# Minibinder design against a Bacillus Imm26 family protein

The target was an Imm26 family immunity protein from Bacillus, possibly a single domain of it.

Target sequence: DIKITTKKVKTLSKVEPGAIFELPLKEVGKLSYALIISGEGKNQYDDILIQYYDLFVDERIEKNELKQLMKKENGLFVANTGLTGFLNGSWKVITKINQDFIKEEDLQNLKFVEYRDGNYYVSKGKEGHNAPVMDLEVADPKTAKMIFNPICMLGEYTIISILSLYFKGMSMEDIIKYEI

Starting binder sequence: MLEEILLLLERVFRDRQRRGLPYNFSGRIEDGTIFIEMSLPARYGPPSADDIREARDAIEDFLRR

A model of the two together, with the target as the first chain:
Amino acid sequence: DIKITTKKVKTLSKVEPGAIFELPLKEVGKLSYALIISGEGKNQYDDILIQYYDLFVDERIEKNELKQLMKKENGLFVANTGLTGFLNGSWKVITKINQDFIKEEDLQNLKFVEYRDGNYYVSKGKEGHNAPVMDLEVADPKTAKMIFNPICMLGEYTIISILSLYFKGMSMEDIIKYEI
Amino acid sequence: MLEEILLLLERVFRDRQRRGLPYNFSGRIEDGTIFIEMSLPARYGPPSADDIREARDAIEDFLRR
């Protein structure tokens, strides 16, 4: 009754910095949007950093409006994200902005957070999403609880769960503590 | 039910992310059979037998609830 198969992840040329995609949140009846800020789906060695937004709508946002929003807003959180949503067609690349708007300096100023055993741990930089546990030190809770970028790769279903919980009123702080 | 299983698998394998094994999961349910695709980018080699067994055990435990 359970059959598990394995295969290599396919490459995806449209998954690239500056790409903006739409993701349906079926449980809450909304669409949301996200921006790829680092990594390329055609490159099997890249981690794919995606910025997710506090944006929940009933109908598709017009492309030019979406581009302006993505250039202007800081987003809700950033996560290294698996490719399943793109591979199965649920996550649709709608348009793109010029990747020059995504500054390497801003990527290196990213901070990531993990809550574990009553403590917060924080890492910095583009690679901070994958910081080894041994390299992390306990961080000040006052500042760490304001960071929403998790230290891990998140799959499609976890991303959908996070955004749906947030829409339903759960804070990102609580999501980091209890759901990731 | 499929989405719950995939979310569970993502949760179960999250610690593998910390060890650099970025598993991707997809699936379908067809005629009472649960088909799960478990994959890694090519540079990591195939999923280990232990990880395949852990995924199966997690699904079986979920179905007993």

Every structure and effect reported here came from computational prediction rather than measurement.

## Round 1

The complex with E to D at binder position 37 was predicted to be about as tight as the starting one. On the second strand, E37 had packed against target K7 and formed a salt bridge with it. The shorter aspartate hydrogen-bonded to target T5 instead, perhaps an even trade. The starting design remained the incumbent.

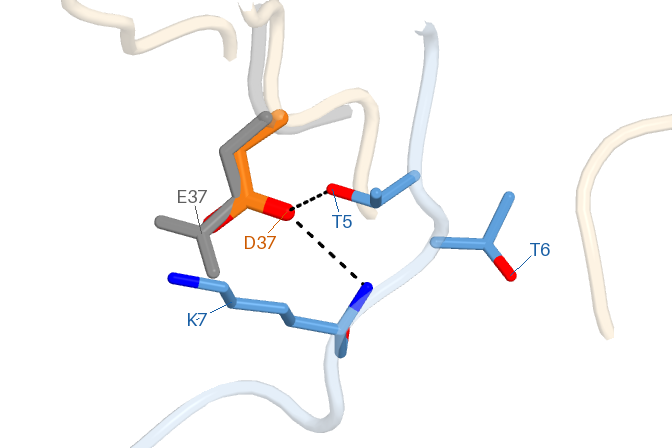
E (gray) to D (orange) at position 37, with target T5, T6 and K7 (blue). Throughout, dashed lines are the polar contacts of just the one model drawn; the text counts only contacts that most of the models share.

## Round 2

When F to Y at position 25 was made, predicted recognition of the target deteriorated. This first-strand residue kept its backbone hydrogen bond to target T84, and the added hydroxyl found no target partner. Binder N24 gained contacts, but packing on target Y157 and T6 thinned, which may have outweighed them.

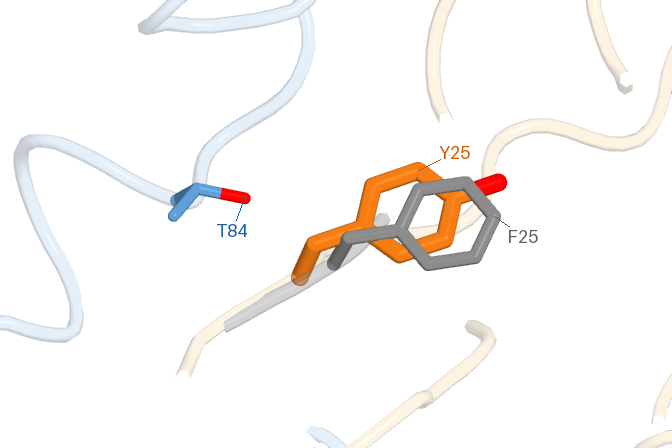
F to Y at position 25, with target T84.

## Round 3

For Q to R at position 17 with R to H at position 56, the consequence was weaker predicted binding. Binder R17 stayed against target M153 and added a hydrogen bond to its backbone, while H56 replaced a hydrogen bond to target I2 with packing. Neither substitution could be blamed individually.

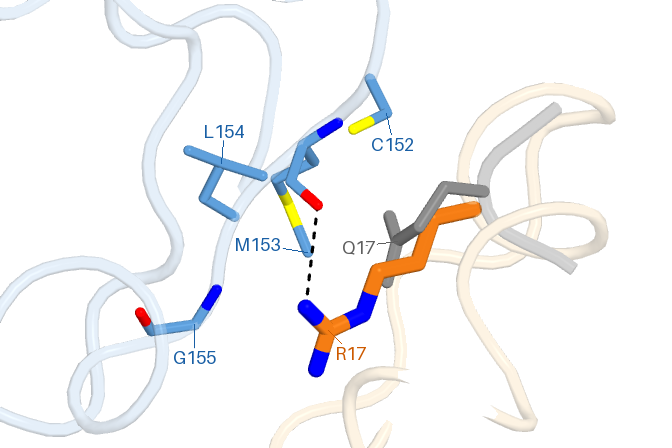
Q to R at position 17, with target C152, M153, L154 and G155.

## Round 4

The binder with M to I at position 38 was predicted to outbind the incumbent by a wide margin, and replaced it. Like methionine, isoleucine packed against target I4 and paired its backbone with target T5, but it also paired with target K7. Beta-branched side chains favor extended backbones, so isoleucine plausibly steadied the second strand along the target's N-terminal strand.

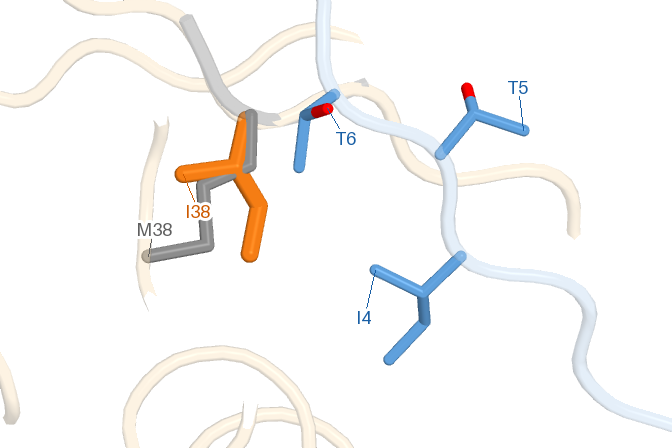
M to I at position 38, with target I4, T5 and T6.

## Round 5

The complex bearing I to V at position 34 was modelled as about as tight as the incumbent's. Both residues made backbone hydrogen bonds to target D1 and K3, which apparently did not depend on isoleucine's extra carbon. The incumbent stood.

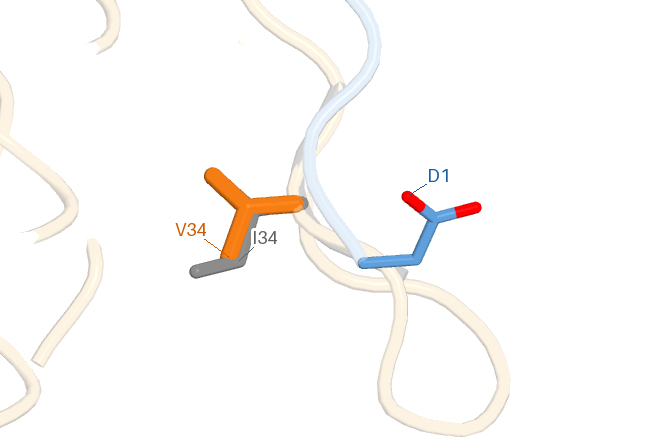
I to V at position 34, with target D1.

## Round 6

With I to T at position 38, predicted recognition deteriorated sharply. Threonine, also beta-branched, preserved the backbone pairing with target T5 and K7 but rested against target T6 instead of I4. This suggested that the position needed hydrophobic bulk as well as a strand-favoring shape.

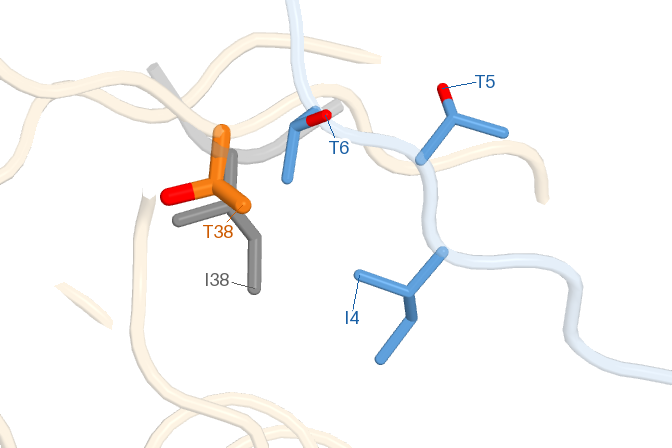
I to T at position 38, with target I4, T5 and T6.

## Round 7

The effect of P to E at position 22 was a large loss of predicted binding. The loop proline had lain against target D46 and M153. Glutamate kept the latter contact but brought its negative charge near target D47, and binder R43 and Y44 lost their bonds to target D46. Repulsion from this acidic patch was a likely cause.

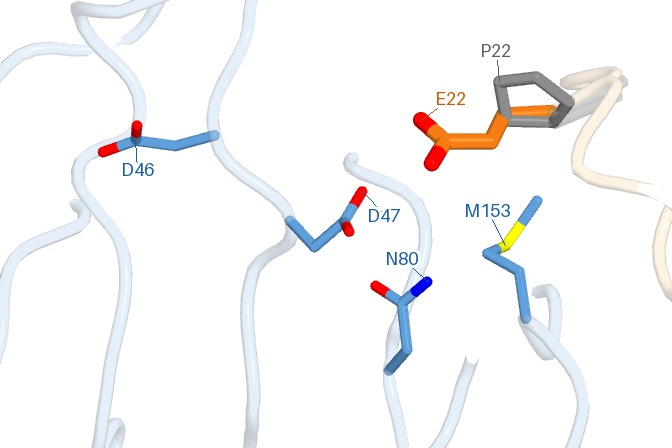
P to E at position 22, with target D46, D47, N80 and M153.

## Round 8

The binder with G to L at position 32, I to K at position 36 and Y to D at position 44 was predicted to fall far short of the incumbent. It could not be placed reliably on the target. Previously, binder G32 had grazed target D1, I36 had paired with target K3 and T5, and Y44 had hydrogen-bonded to target D46. Charge in a hydrophobic strand position or beside an acidic residue could have hurt, but the effects were inseparable.

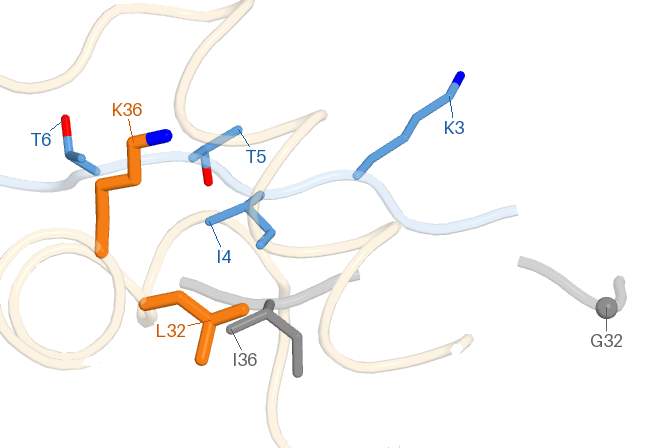
I to K at position 36 and G to L at position 32, overlaid on the earlier pose, with target K3 to T6.

## Round 9

The complex bearing P to W at position 41 was expected to be looser than the incumbent's. At the end of the second strand, proline had contacted target V9 and Y45, whereas tryptophan reached target V9, Q44 and L83. Its bulk may have displaced the following loop, where binder R43 lost its salt bridge to target D46.

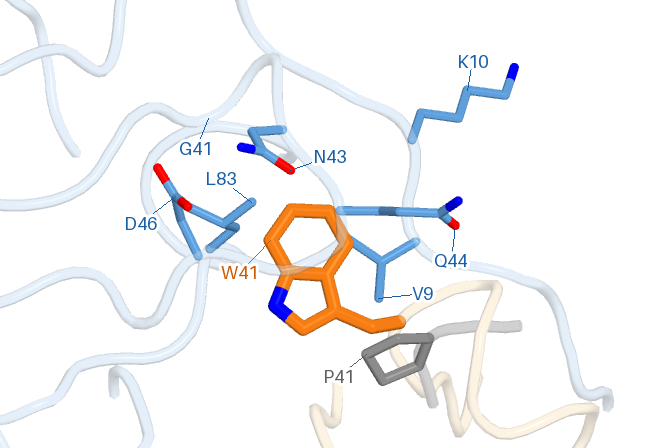
P to W at position 41, with target V9, Q44, D46 and L83.

## Round 10

When R to D at position 18, N to R at position 24 and I to V at position 34 were combined, predicted recognition deteriorated greatly, and no dependable bound arrangement emerged. Binder R18 had formed a salt bridge with target E114 and hydrogen bonds to the target backbone at A131 and I151, while N24 had bonded to target T84. Since valine alone had been neutral, suspicion fell on the charge reversal, the bulkier R24, or both.

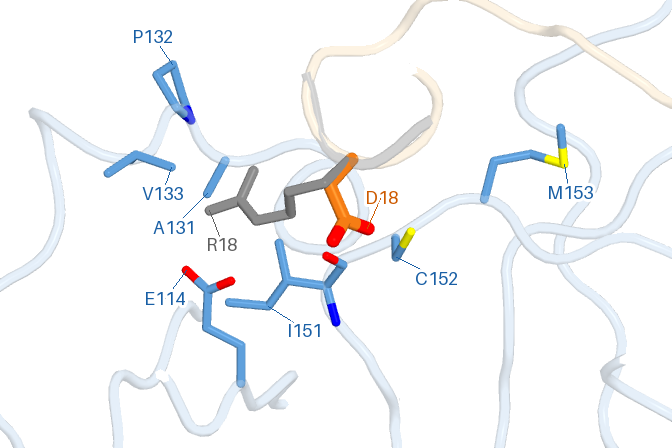
R to D at position 18, overlaid on the earlier pose, with target E114, A131, I151 and C152.

## Round 11

For E to D at position 3 with I to V at position 34, the result was weaker predicted binding. Binder D3, in the first helix, still leaned on target Y157, and V34 kept its strand pairing. Round 5 pointed to the aspartate as the probable cause, though the contacts did not show why.

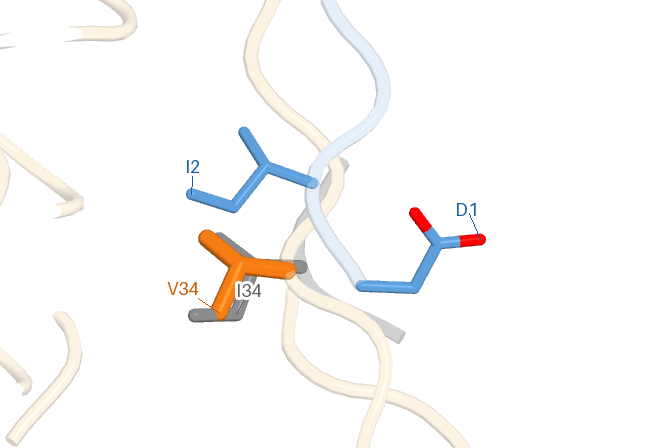
I to V at position 34, with target D1 and I2.

## Round 12

The binder with Q to M at position 17, I to V at position 34 and G to P at position 45 was predicted to outbind the incumbent, and all three substitutions were carried forward. Binder M17 met target M153 as glutamine had, but with a more hydrophobic surface. Binder V34 paired as before, and P45, like glycine, made no lasting target contact. Better nonpolar packing or a stiffer loop could have contributed, but neither was tested alone.

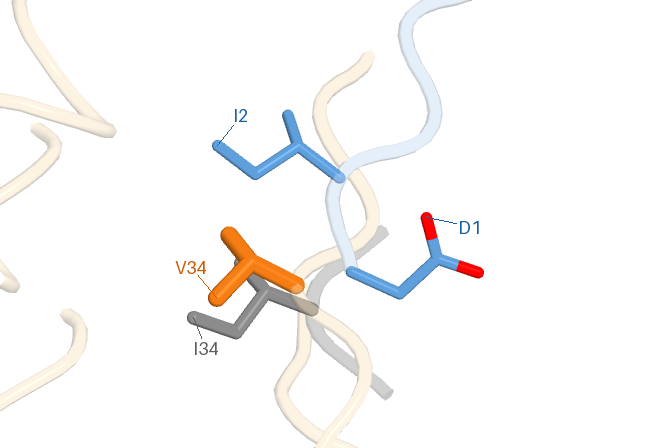
I to V at position 34, with target D1 and I2.

## Round 13

The complex bearing F to Y at position 25, now in the new incumbent, was predicted to be much looser. The backbone hydrogen bond to target T84 disappeared, leaving tyrosine only brushing target T84 and Y157. Because round 2 had kept that bond and still fared worse, a poorly accommodated hydroxyl seemed the likelier common cause.

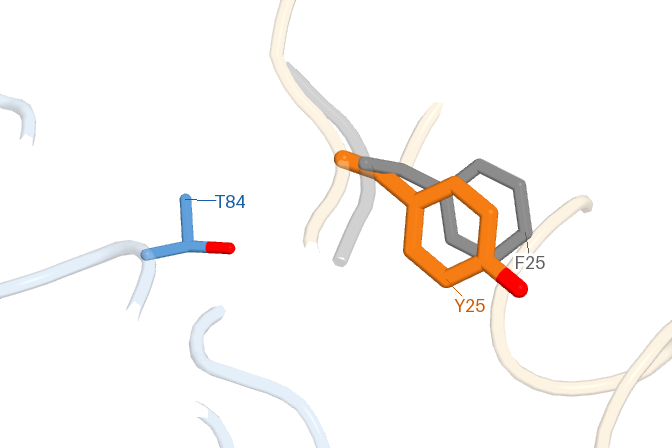
F to Y at position 25, with target T84.

## Round 14

With Y to I at position 23, V to W at position 34 and R to M at position 56, predicted recognition deteriorated severely. Binder I23 still only skimmed target M153, while W34 added packing on target I2 and M56 on target I4. Elsewhere, binder R14 and R18 lost hydrogen bonds to target T158 and A131, and E3 lost a salt bridge to target K26. The extra packing apparently could not compensate, though no single substitution was isolated.

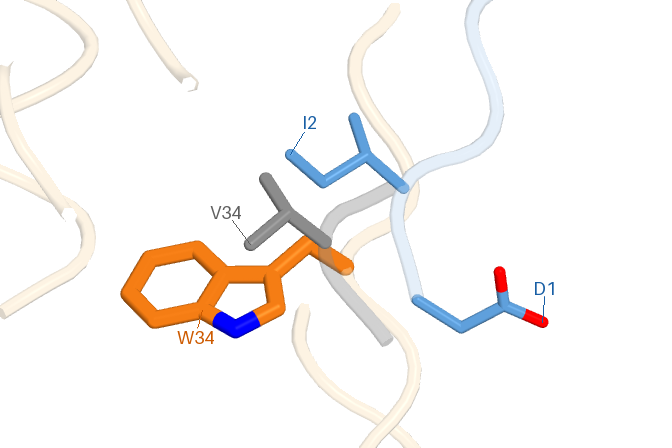
V to W at position 34, with target D1 and I2.

## Round 15

The consequence of S to D at position 26 with S to A at position 39 was stronger predicted binding, and both were kept. On the first strand, S26 had scarcely reached target T84, whereas aspartate packed against it and hydrogen-bonded to target N88 and Y157. Binder A39 added target L87 to its faint contacts with target K7 and V9. The new hydrogen bonds offered a plausible explanation, but the gain belonged to the pair.

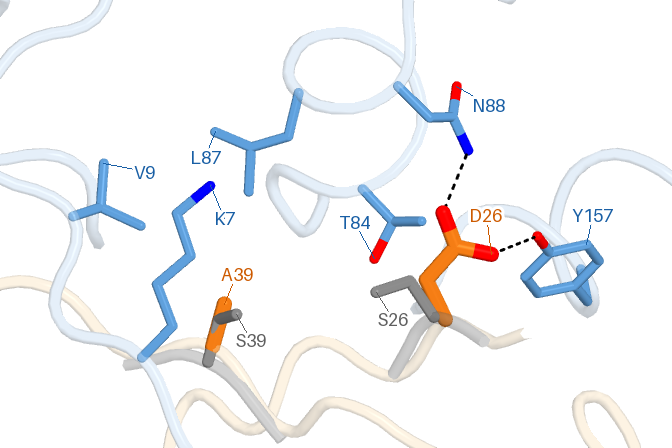
S to D at position 26 and S to A at position 39, with target K7, V9, T84, L87, N88 and Y157.

## Round 16

The binder with I to L at position 36 and E to L at position 60 was predicted to underperform the incumbent. Binder L36 retained the strand pairing and the packing on target I4, and L60 remained against target I2. Farther along, binder A42 lost its backbone pairing with target V9. Leucine's weaker strand preference may have mattered, though position 60 could not be excluded.

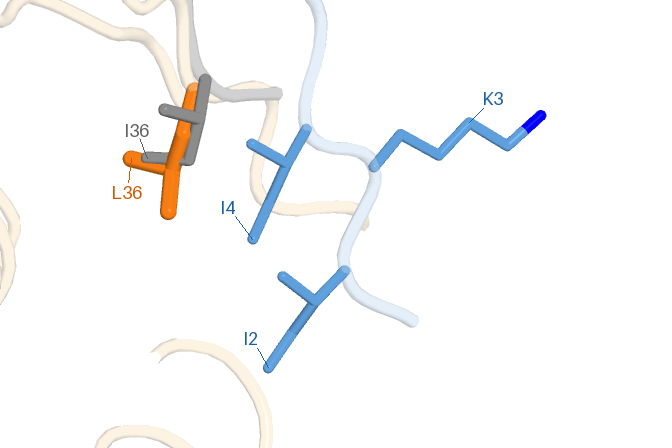
I to L at position 36, with target I2, K3 and I4.

## Round 17

The complex bearing G to Y at position 20 was modelled as looser than the incumbent's. The loop glycine had lightly touched target N130, while tyrosine found no stable partner. Nearby, binder R18 lost its hydrogen bond to target A131 and sat near the like charge of target R116. Glycine may have allowed a turn that positioned this arginine.

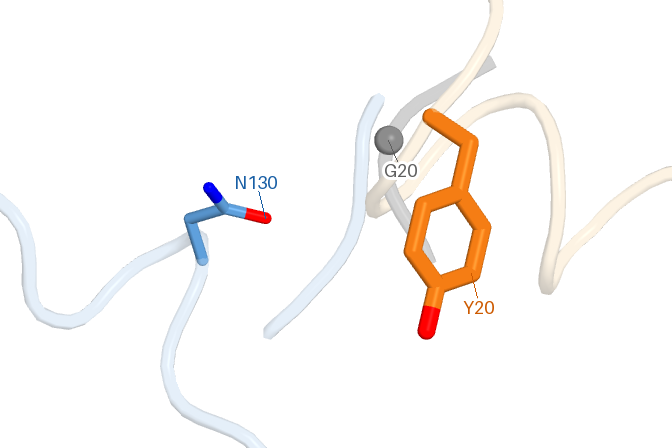
G to Y at position 20, with target N130.

## Final design

The best design came from round 15 and was predicted to bind far better than the start. It carried I38 from round 4, M17, V34 and P45 from round 12, and D26 and A39 from round 15.

Final sequence: MLEEILLLLERVFRDRMRRGLPYNFDGRIEDGTVFIEIALPARYPPPSADDIREARDAIEDFLRR

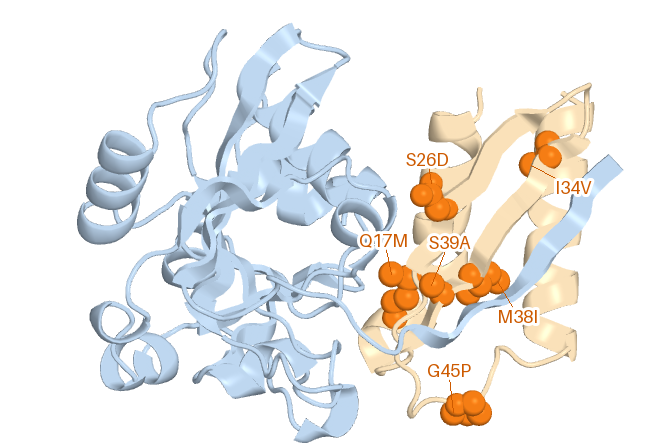
The final complex, with the target pale blue, the binder pale orange and side chains that differ from the start as orange spheres.

## What the target wanted

The predictions favored a binder strand, from V34 to the adjoining A42, paired with target D1 to V9. The clearest preference was for a hydrophobic, beta-branched residue at binder position 38, against target I4.

The first helix supplied another contact surface. Binder E3, L6 and L7 covered target Y157, E10 and R14 hydrogen-bonded to target T158, and R11 and R18 formed salt bridges with target E179 and E114, although most of these positions were never varied. Nonpolar M17 against target M153 and a hydrogen-bond acceptor at position 26 were favored, each only as part of a combination. Binder R43 and Y44 complemented target D46.

The predictions also favored keeping binder G20, P22, F25 and P41, and probably E3. They argued against an acidic residue near target D46 and D47, threonine at position 38, tyrosine at position 25, and large aromatics at positions 20 and 41.